Antibody Fv designs against a Mycena citricolor A/B barrel protein

The target is the stress-response A/B barrel domain-containing protein from Mycena citricolor.

Target sequence: MALTHVVSFKFKSAVTEAQRQEIYESQLALATRCLSAAPESKPYIHSVVGGPNLSAEGYDKGNDFAFVMVFNSMQDFNYYDKSDPVHGAFRTRVLPLLEDAFVFDFVA

Starting Fv, with the heavy and light chains each numbered sequentially: VH: EVQLVESGGGLVQPGGSLRLSCAASGFTFSKYAIHWVRQAPGKGLEWVASILPFLDTKYYADSVKGRFTISADTSKNTAYLQMNSLRAEDTAVYYCARSKDPDDDFYFGYWGQGTLVTVSS VL: DIQMTQSPSSLSASVGDRVTITCRASQSVSNYFAWYQQKPGKAPKLLIYSVTNLQSGVPSRFSGSRSGTDFTLTISSLQPEDFATYYCQQPSYDFILTFGQGTKVEIK

In silico complex, binder last:
């Protein structure tokens, strides 16, 4: 069962545009940088898409970017979420820069 | 040619401070993680701290957190380790290391020759 | 955090012997796993990264492998210059970079 992981970031005001762009590109790059624990060590994230917020409806909570990540299985998501050091390092880079985040996971 | 040269080691009393420097050359400094790894006399290797200069992202081993501060000056291609509240167990050779590749922060690809820090009363 | 136990702690072997050093991880692991060599009085150097890949300049007598949580460094024909201490290393999800305690190889 594929898992869809929806993430949206609100950056602290002191975070520069260059830093925001670096984080945006790093999140997209997880699609190729995150490698499975299997011996062949291949990318395992089905897709990562994202972009800057274009919403005009007033319900965006002030968030700057959103991403949709799709994993082919719950096993792959659990590895990503709990064990993958590439994701762990990314998380450690990004969390201090955030004022807030939104995360929503579902199986489709 | 990648080069890393550590300096600033010496003898210091418990509770004292030292600042180590790691002068880097032969690569684009801001693109690579820089690490400090130490080795107490007759003991194994212990990771101490890391910095990713572009985002100023810093990581510390639990044994040094709150006492040591890693930093970088990209205009001088130099990383620093500020060591405060030194203890006898901090006695070690301190190595500076660079990551293997820009996209790979976890491997210590290149190493300096180390600088000795002795904390003794 | 992941604990790593190297075995043996030390060994003596003759030139030409096949030498095997094992590093056992305490839990779930990734393929972000490395071996380092340190000769007396010298800085360590990277031998193997990503479990099996030789760093540039490393002789082909060195190899790495994995079975589950057991990682192995093999020297197929020990040479006098291989007298050294060998360390395994890997990252955790939380960016803790952990070395094994080391294996000292002495040549008879």

All structures and binding effects described here are predicted by computation rather than measured.

The first design makes heavy D105P/light N31G in the starting Fv, which serves as the template, the best design so far. Heavy D105 forms a salt bridge with target R93, and light N31 hydrogen-bonds to the backbone of target S36 and A38. The pair is predicted to be strongly deleterious. No reliable binding pose emerges, so the loss cannot be traced to either substitution.

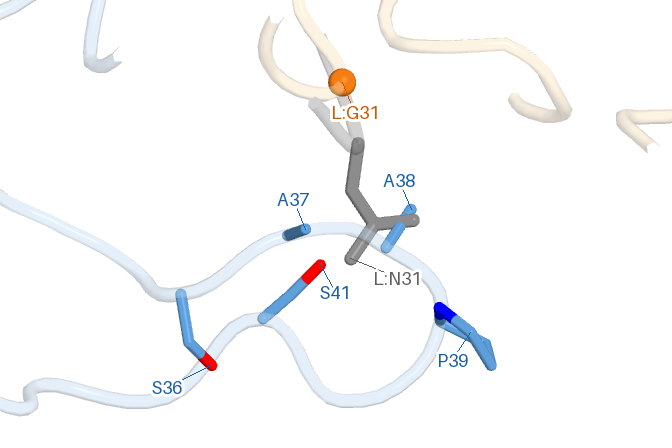
Light N31G beside target S36, A37 and A38, with the old side chain in gray, the new residue in orange and the target in blue. The close-ups each come from a single predicted structure, whose polar contacts are dashed; the description keeps to bonds found in a majority of the models.

Next comes heavy F54G/light Y32F. Heavy F54 rests against target E22, while light Y32 lies against target P85 and V86 and hydrogen-bonds to the backbone of R33 and L35. Predicted affinity falls sharply, and the Fv cannot be placed with confidence. Losing the heavy-chain ring, the light-chain hydroxyl or both could be responsible.

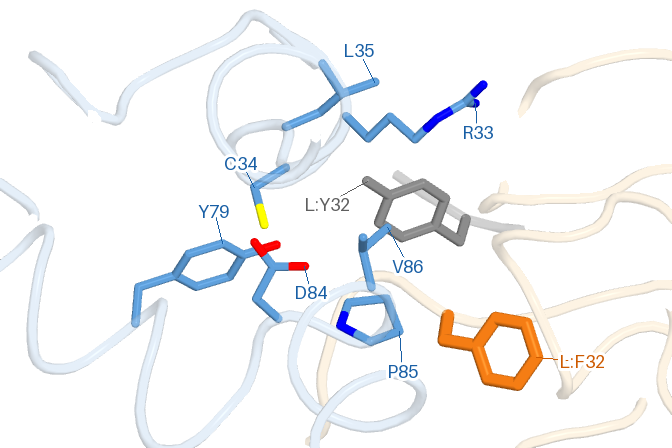
Light Y32F with target R33, L35, P85 and V86.

Light P91M/Y93L changes CDR-L3. Light P91 touches target P85. Light Y93 lies among target D81, K82, S83, H87, G88 and R91, hydrogen-bonding to H87 and the D81 backbone. The design comes out far behind in the prediction, with an uncertain pose. Leucine cannot make the tyrosine's hydrogen bonds, and removing the proline may loosen the loop, so either could contribute.

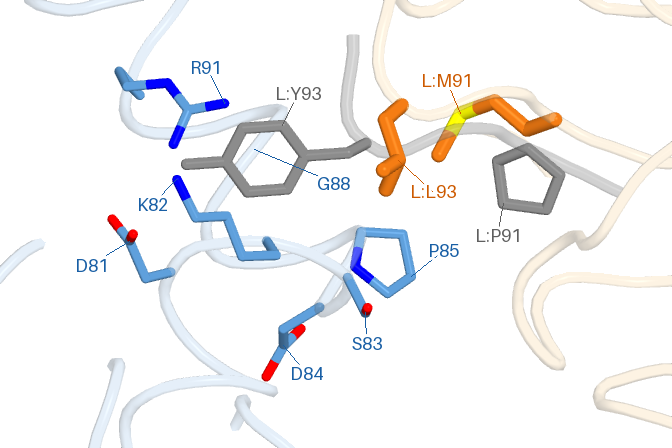
Light P91M/Y93L with target D81 to P85, G88 and R91.

Heavy D105R/light Y93D replaces the aspartate paired with target R93 and the tyrosine bonded to target D81 and H87. Computed binding goes down steeply, and no dependable pose is found. Repulsion is plausible at both sites, since the template's pose would put an arginine near target R93 and an aspartate near target D81.

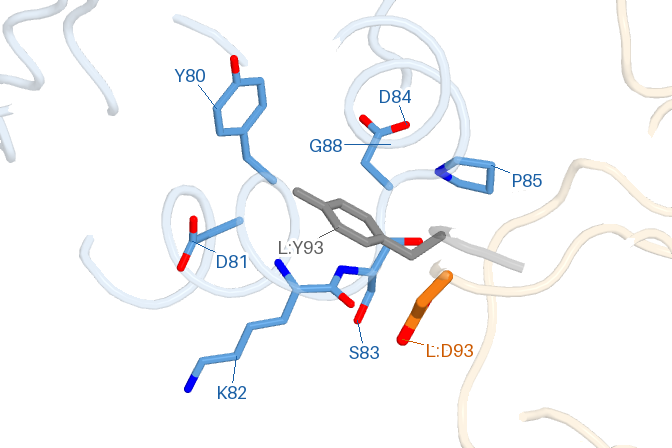
Light Y93D, laid onto the earlier design's pose, with target Y80 to P85 and G88.

In heavy D101Y/light N31G, the heavy aspartate has no stable contact with the target, and the light asparagine bonds to the backbone of target S36 and A38. The modelled interface improves, and this design becomes the template. Light G31 hydrogen-bonds through its backbone to target S41, and heavy F54 gains contact with target A18. Heavy Y101 makes no lasting contact, so any effect it has is probably indirect. The credit cannot be divided, but the tolerance of glycine here casts suspicion on heavy D105P in the first design.

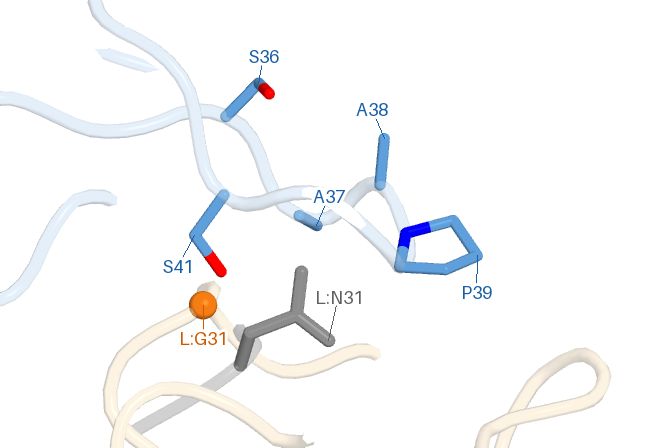
Light N31G with target S36 to P39 and S41.

Heavy D105P/F106L alters neighbours in CDR-H3. The aspartate pairs with target R93, and the phenylalanine covers target P85, V86 and A89. Predicted affinity falls far below the template's. Heavy P105 touches target A89 without replacing the salt bridge, and heavy L106 reaches only target V86. Lost charge pairing and poorer coverage of a hydrophobic patch may both matter.

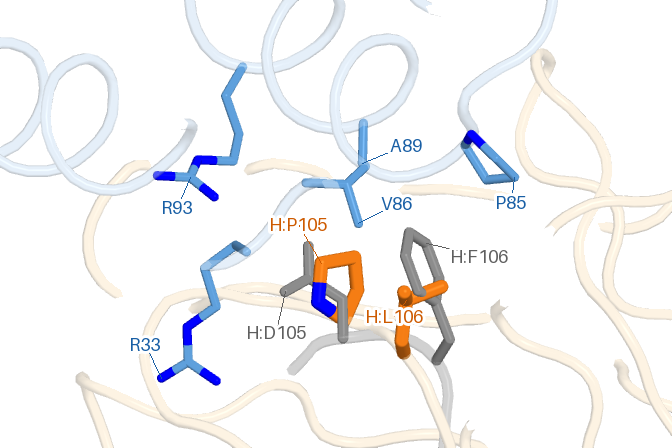
Heavy D105P/F106L with target P85, V86, A89 and R93.

Heavy F54L/D105P replaces the ring lying against target A18, Q19 and E22, along with the partner of target R93. The modelled interface deteriorates badly. Heavy L54 keeps target E22 and makes a backbone hydrogen bond to Q19, but heavy P105 has no persistent contact. The proline, common to several large losses, is the likelier cause, as it removes a charge and restricts the loop's backbone.

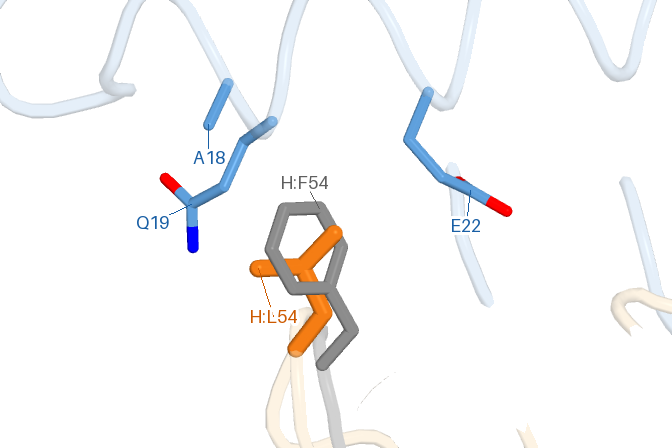
Heavy F54L with target A18, Q19 and E22.

Heavy F106L/light V29T changes the phenylalanine over target P85, V86 and A89 and a valine that only grazes target A37. The combination is predicted to be highly deleterious. Heavy L106 again retains only target V86, and light T29 makes no stable contact. Leucine may be too small for the patch, although a polar threonine could also disturb CDR-L1.

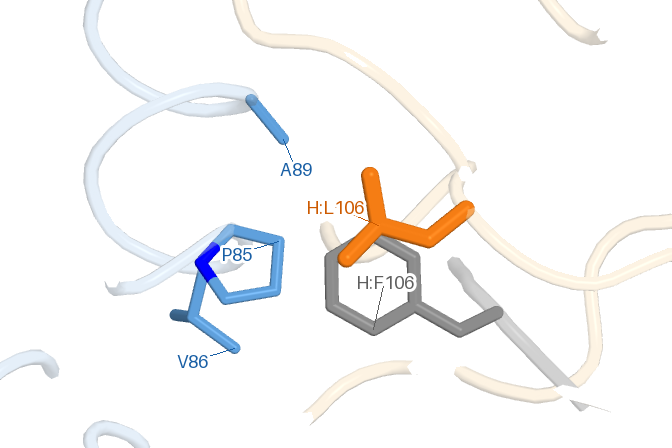
Heavy F106L with target P85, V86 and A89.

The next design is heavy L52F/light Y32G. Heavy L52 leans on target R93, and light Y32 now touches target L35 and V86 while bonding to the R33 backbone. Computed binding drops a long way, leaving no trustworthy pose. Glycine removes an entire aromatic side chain from the interface, and phenylalanine may crowd target R93, but these effects are not separated.

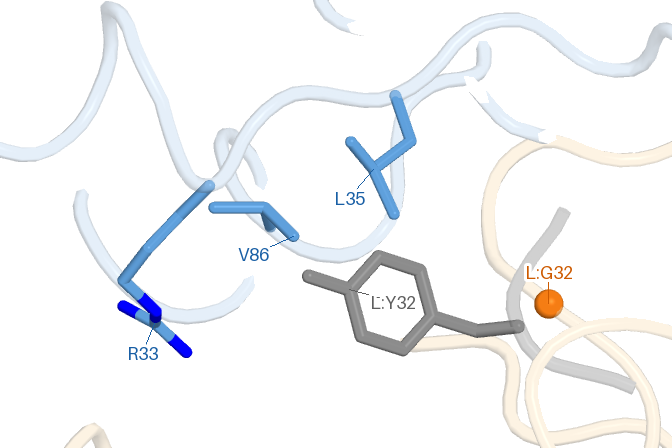
Light Y32G, laid onto the earlier design's pose, with target R33, L35 and V86.

Heavy D104E/light Y93R replaces an aspartate that brushes target R33 and the tyrosine nestled against target D81 to D84, H87 and G88. The design comes out behind in the prediction. Heavy E104 holds no steady contact. Light R93 hydrogen-bonds to target H87 and the backbone of D81, K82 and D84, but it packs less broadly and brings its positive charge close to target R91. Those costs may outweigh the new bonds.

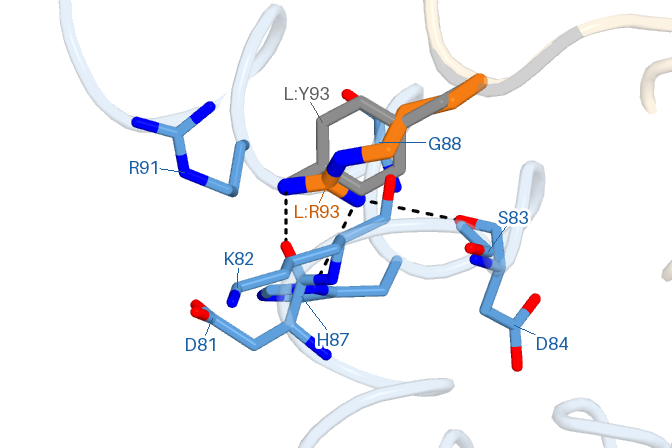
Light Y93R with target D81 to D84, H87 and R91.

In heavy Y59A/light G31Q, the outgoing tyrosine touches target T92 and bonds to the A89 backbone, while the glycine's backbone bonds to target S41. Predicted affinity rises, and both substitutions join heavy D101Y in the template. Light Q31 hydrogen-bonds to the backbone of target L35 and S36, and heavy T57 gains target P96 and L97. Some contacts go, including the bond from light R66 to the target A37 backbone. Glutamine's long, polar side chain may suit this loop's exposed backbone, and alanine may let CDR-H2 settle closer.

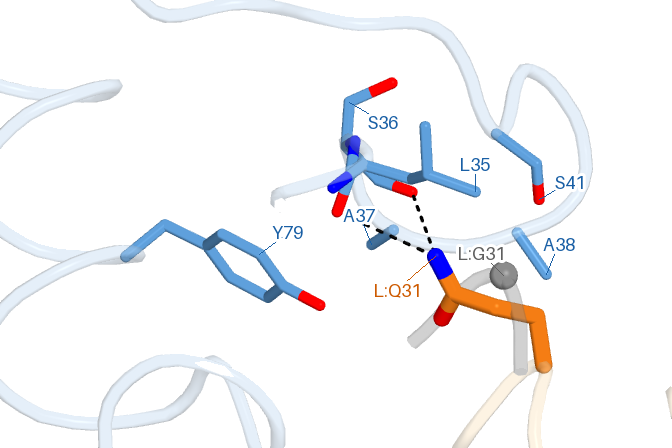
Light G31Q with target L35 to A38 and S41.

Heavy F54L/A59Y exchanges the ring against target A18, Q19 and E22 and restores tyrosine where alanine scarcely reaches target T92. The pair is predicted to be neutral, and the template stays. Heavy L54 keeps target E22 and the backbone bond to Q19. Heavy Y59 rests on target T92, while heavy T57 loses target P96 and L97. Both positions appear to allow a trade of contacts, though opposing effects could be cancelling.

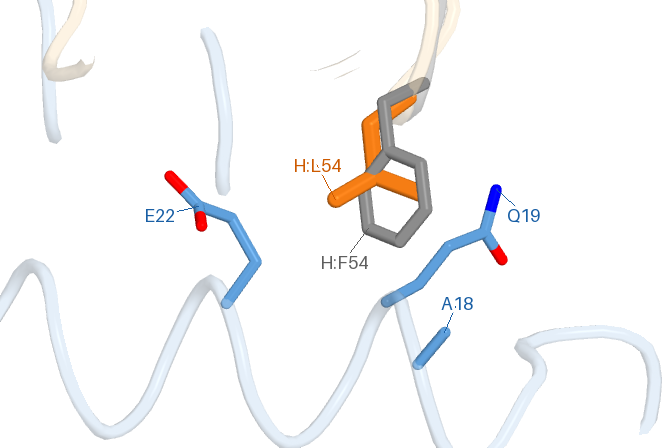
Heavy F54L beside target A18, Q19 and E22.

Heavy A59Y/F106L replaces the alanine near target T92 and the phenylalanine spanning target P85, V86 and A89. The modelled interface deteriorates greatly. Heavy Y59 contacts target T92, and heavy L106 holds target P85 and V86 but misses A89. Since heavy A59Y is tolerated in the preceding design, the leucine is the stronger suspect.

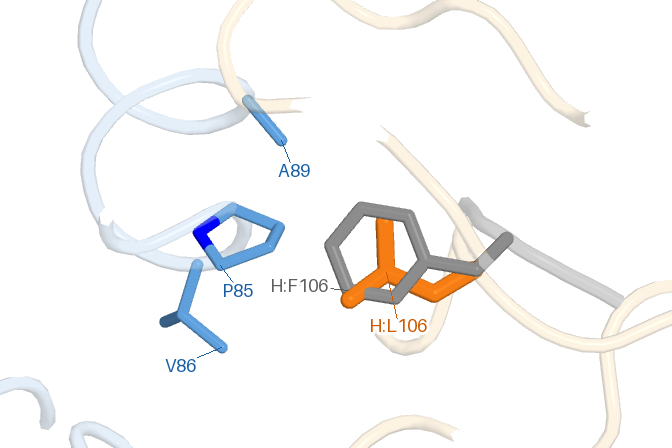
Heavy F106L beside target P85, V86 and A89.

Heavy A59Y/light V29T changes an alanine at the edge of target T92 and a valine that now has no regular target contact. This design falls well behind in the prediction. Heavy Y59 only skims target T92, light T29 stays off the target, and small gains and losses appear elsewhere. The contacts do not explain so large a drop. Light V29 may support the shape of CDR-L1, in which case it could share responsibility for the earlier heavy F106L/light V29T result.

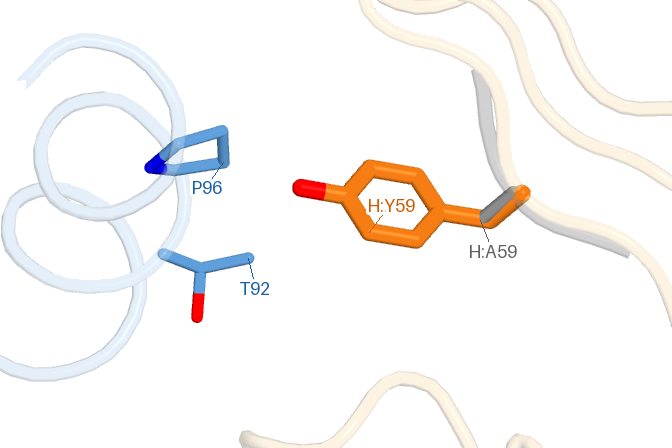
Heavy A59Y, with the old binder laid onto the new pose, beside target T92 and P96.

Heavy L52F/L55I alters leucines that both touch target R93, with heavy L55 also reaching target Q19, I23 and L97. Computed binding goes down heavily, and the pose becomes unreliable. A bulkier ring or a side chain branched nearer the backbone may fit poorly here. Heavy L52F features in both this loss and an earlier one, but is never tested alone.

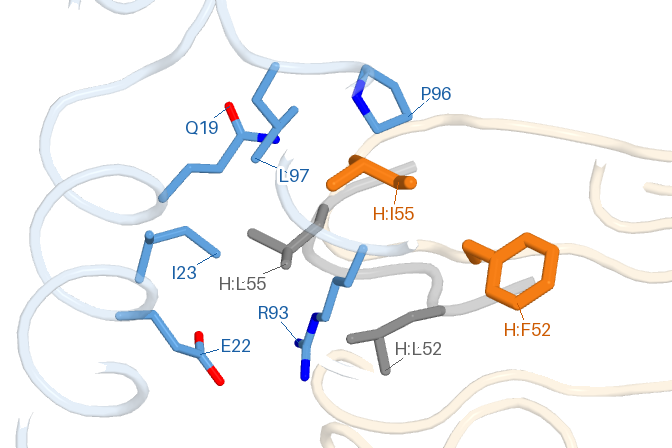
Heavy L52F/L55I with target Q19, I23, R93 and L97.

Heavy D105W/F106I replaces the salt-bridge partner of target R93 and the ring over target P85, V86 and A89. The pair is predicted to be deleterious. Heavy W105 lies against target T92 and R93, heavy I106 touches only target V86, and light Q31 gains contacts with target A38, P39 and S41. Tryptophan can pack along an arginine side chain, which may partly offset the missing salt bridge and explain why this loss is less severe than that of heavy D105P/F106L.

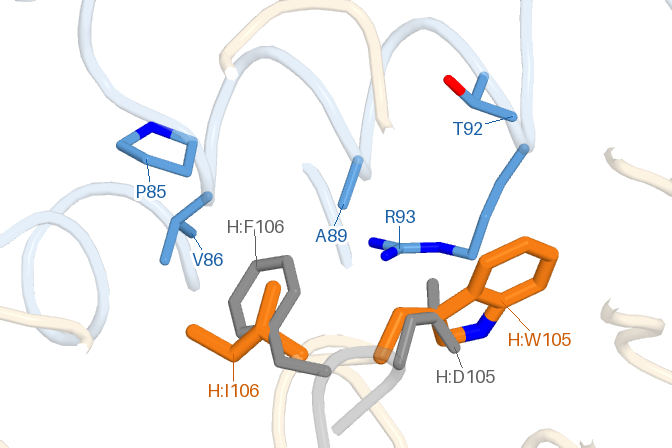
Heavy D105W/F106I with target P85, V86, A89, T92 and R93.

The best design overall carries heavy Y59A/D101Y and light N31Q. It comes out far ahead of the starting Fv in the prediction, and its interface is modelled with confidence.

Final sequence: VH: EVQLVESGGGLVQPGGSLRLSCAASGFTFSKYAIHWVRQAPGKGLEWVASILPFLDTKAYADSVKGRFTISADTSKNTAYLQMNSLRAEDTAVYYCARSKYPDDDFYFGYWGQGTLVTVSS VL: DIQMTQSPSSLSASVGDRVTITCRASQSVSQYFAWYQQKPGKAPKLLIYSVTNLQSGVPSRFSGSRSGTDFTLTISSLQPEDFATYYCQQPSYDFILTFGQGTKVEIK

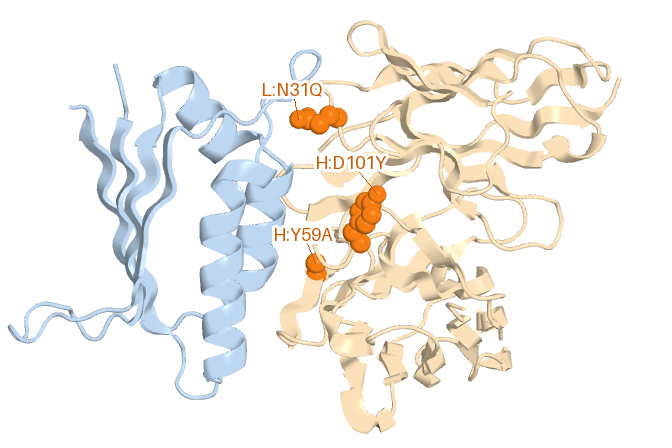
The whole final complex, with the target in pale blue, the binder in pale orange and the side chains that differ from the start as orange spheres.

The predictions favor aromatic side chains against the target stretch from D81 to R91. Heavy F106 covers target P85, V86 and A89, helped by light Y32, P91 and F95, while light Y93 combines broad packing with hydrogen bonds to target H87 and the D81 backbone. Target R93 is best served by an acidic partner at heavy 105, with leucines at heavy 52 and 55 alongside it. The target loop around L35 and S36 offers backbone hydrogen bonds, which glutamine at light 31 takes up in the best design.

The predicted gains come from light 31, heavy 59 and heavy 101, with those central residues left intact. Alanine at heavy 59 accompanies closer contact with target P96 and L97, tyrosine at heavy 101 has no evident contact role, and heavy 54 appears to accept leucine as well as phenylalanine. Because every design changes a pair of residues, these single-position preferences remain inferences. On that footing, the predictions argue against proline or arginine at heavy 105, smaller aliphatic residues at heavy 106, leucine or a charge at light 93, trimming light Y32, enlarging heavy L52, and threonine at light 29, even though that position hardly meets the target.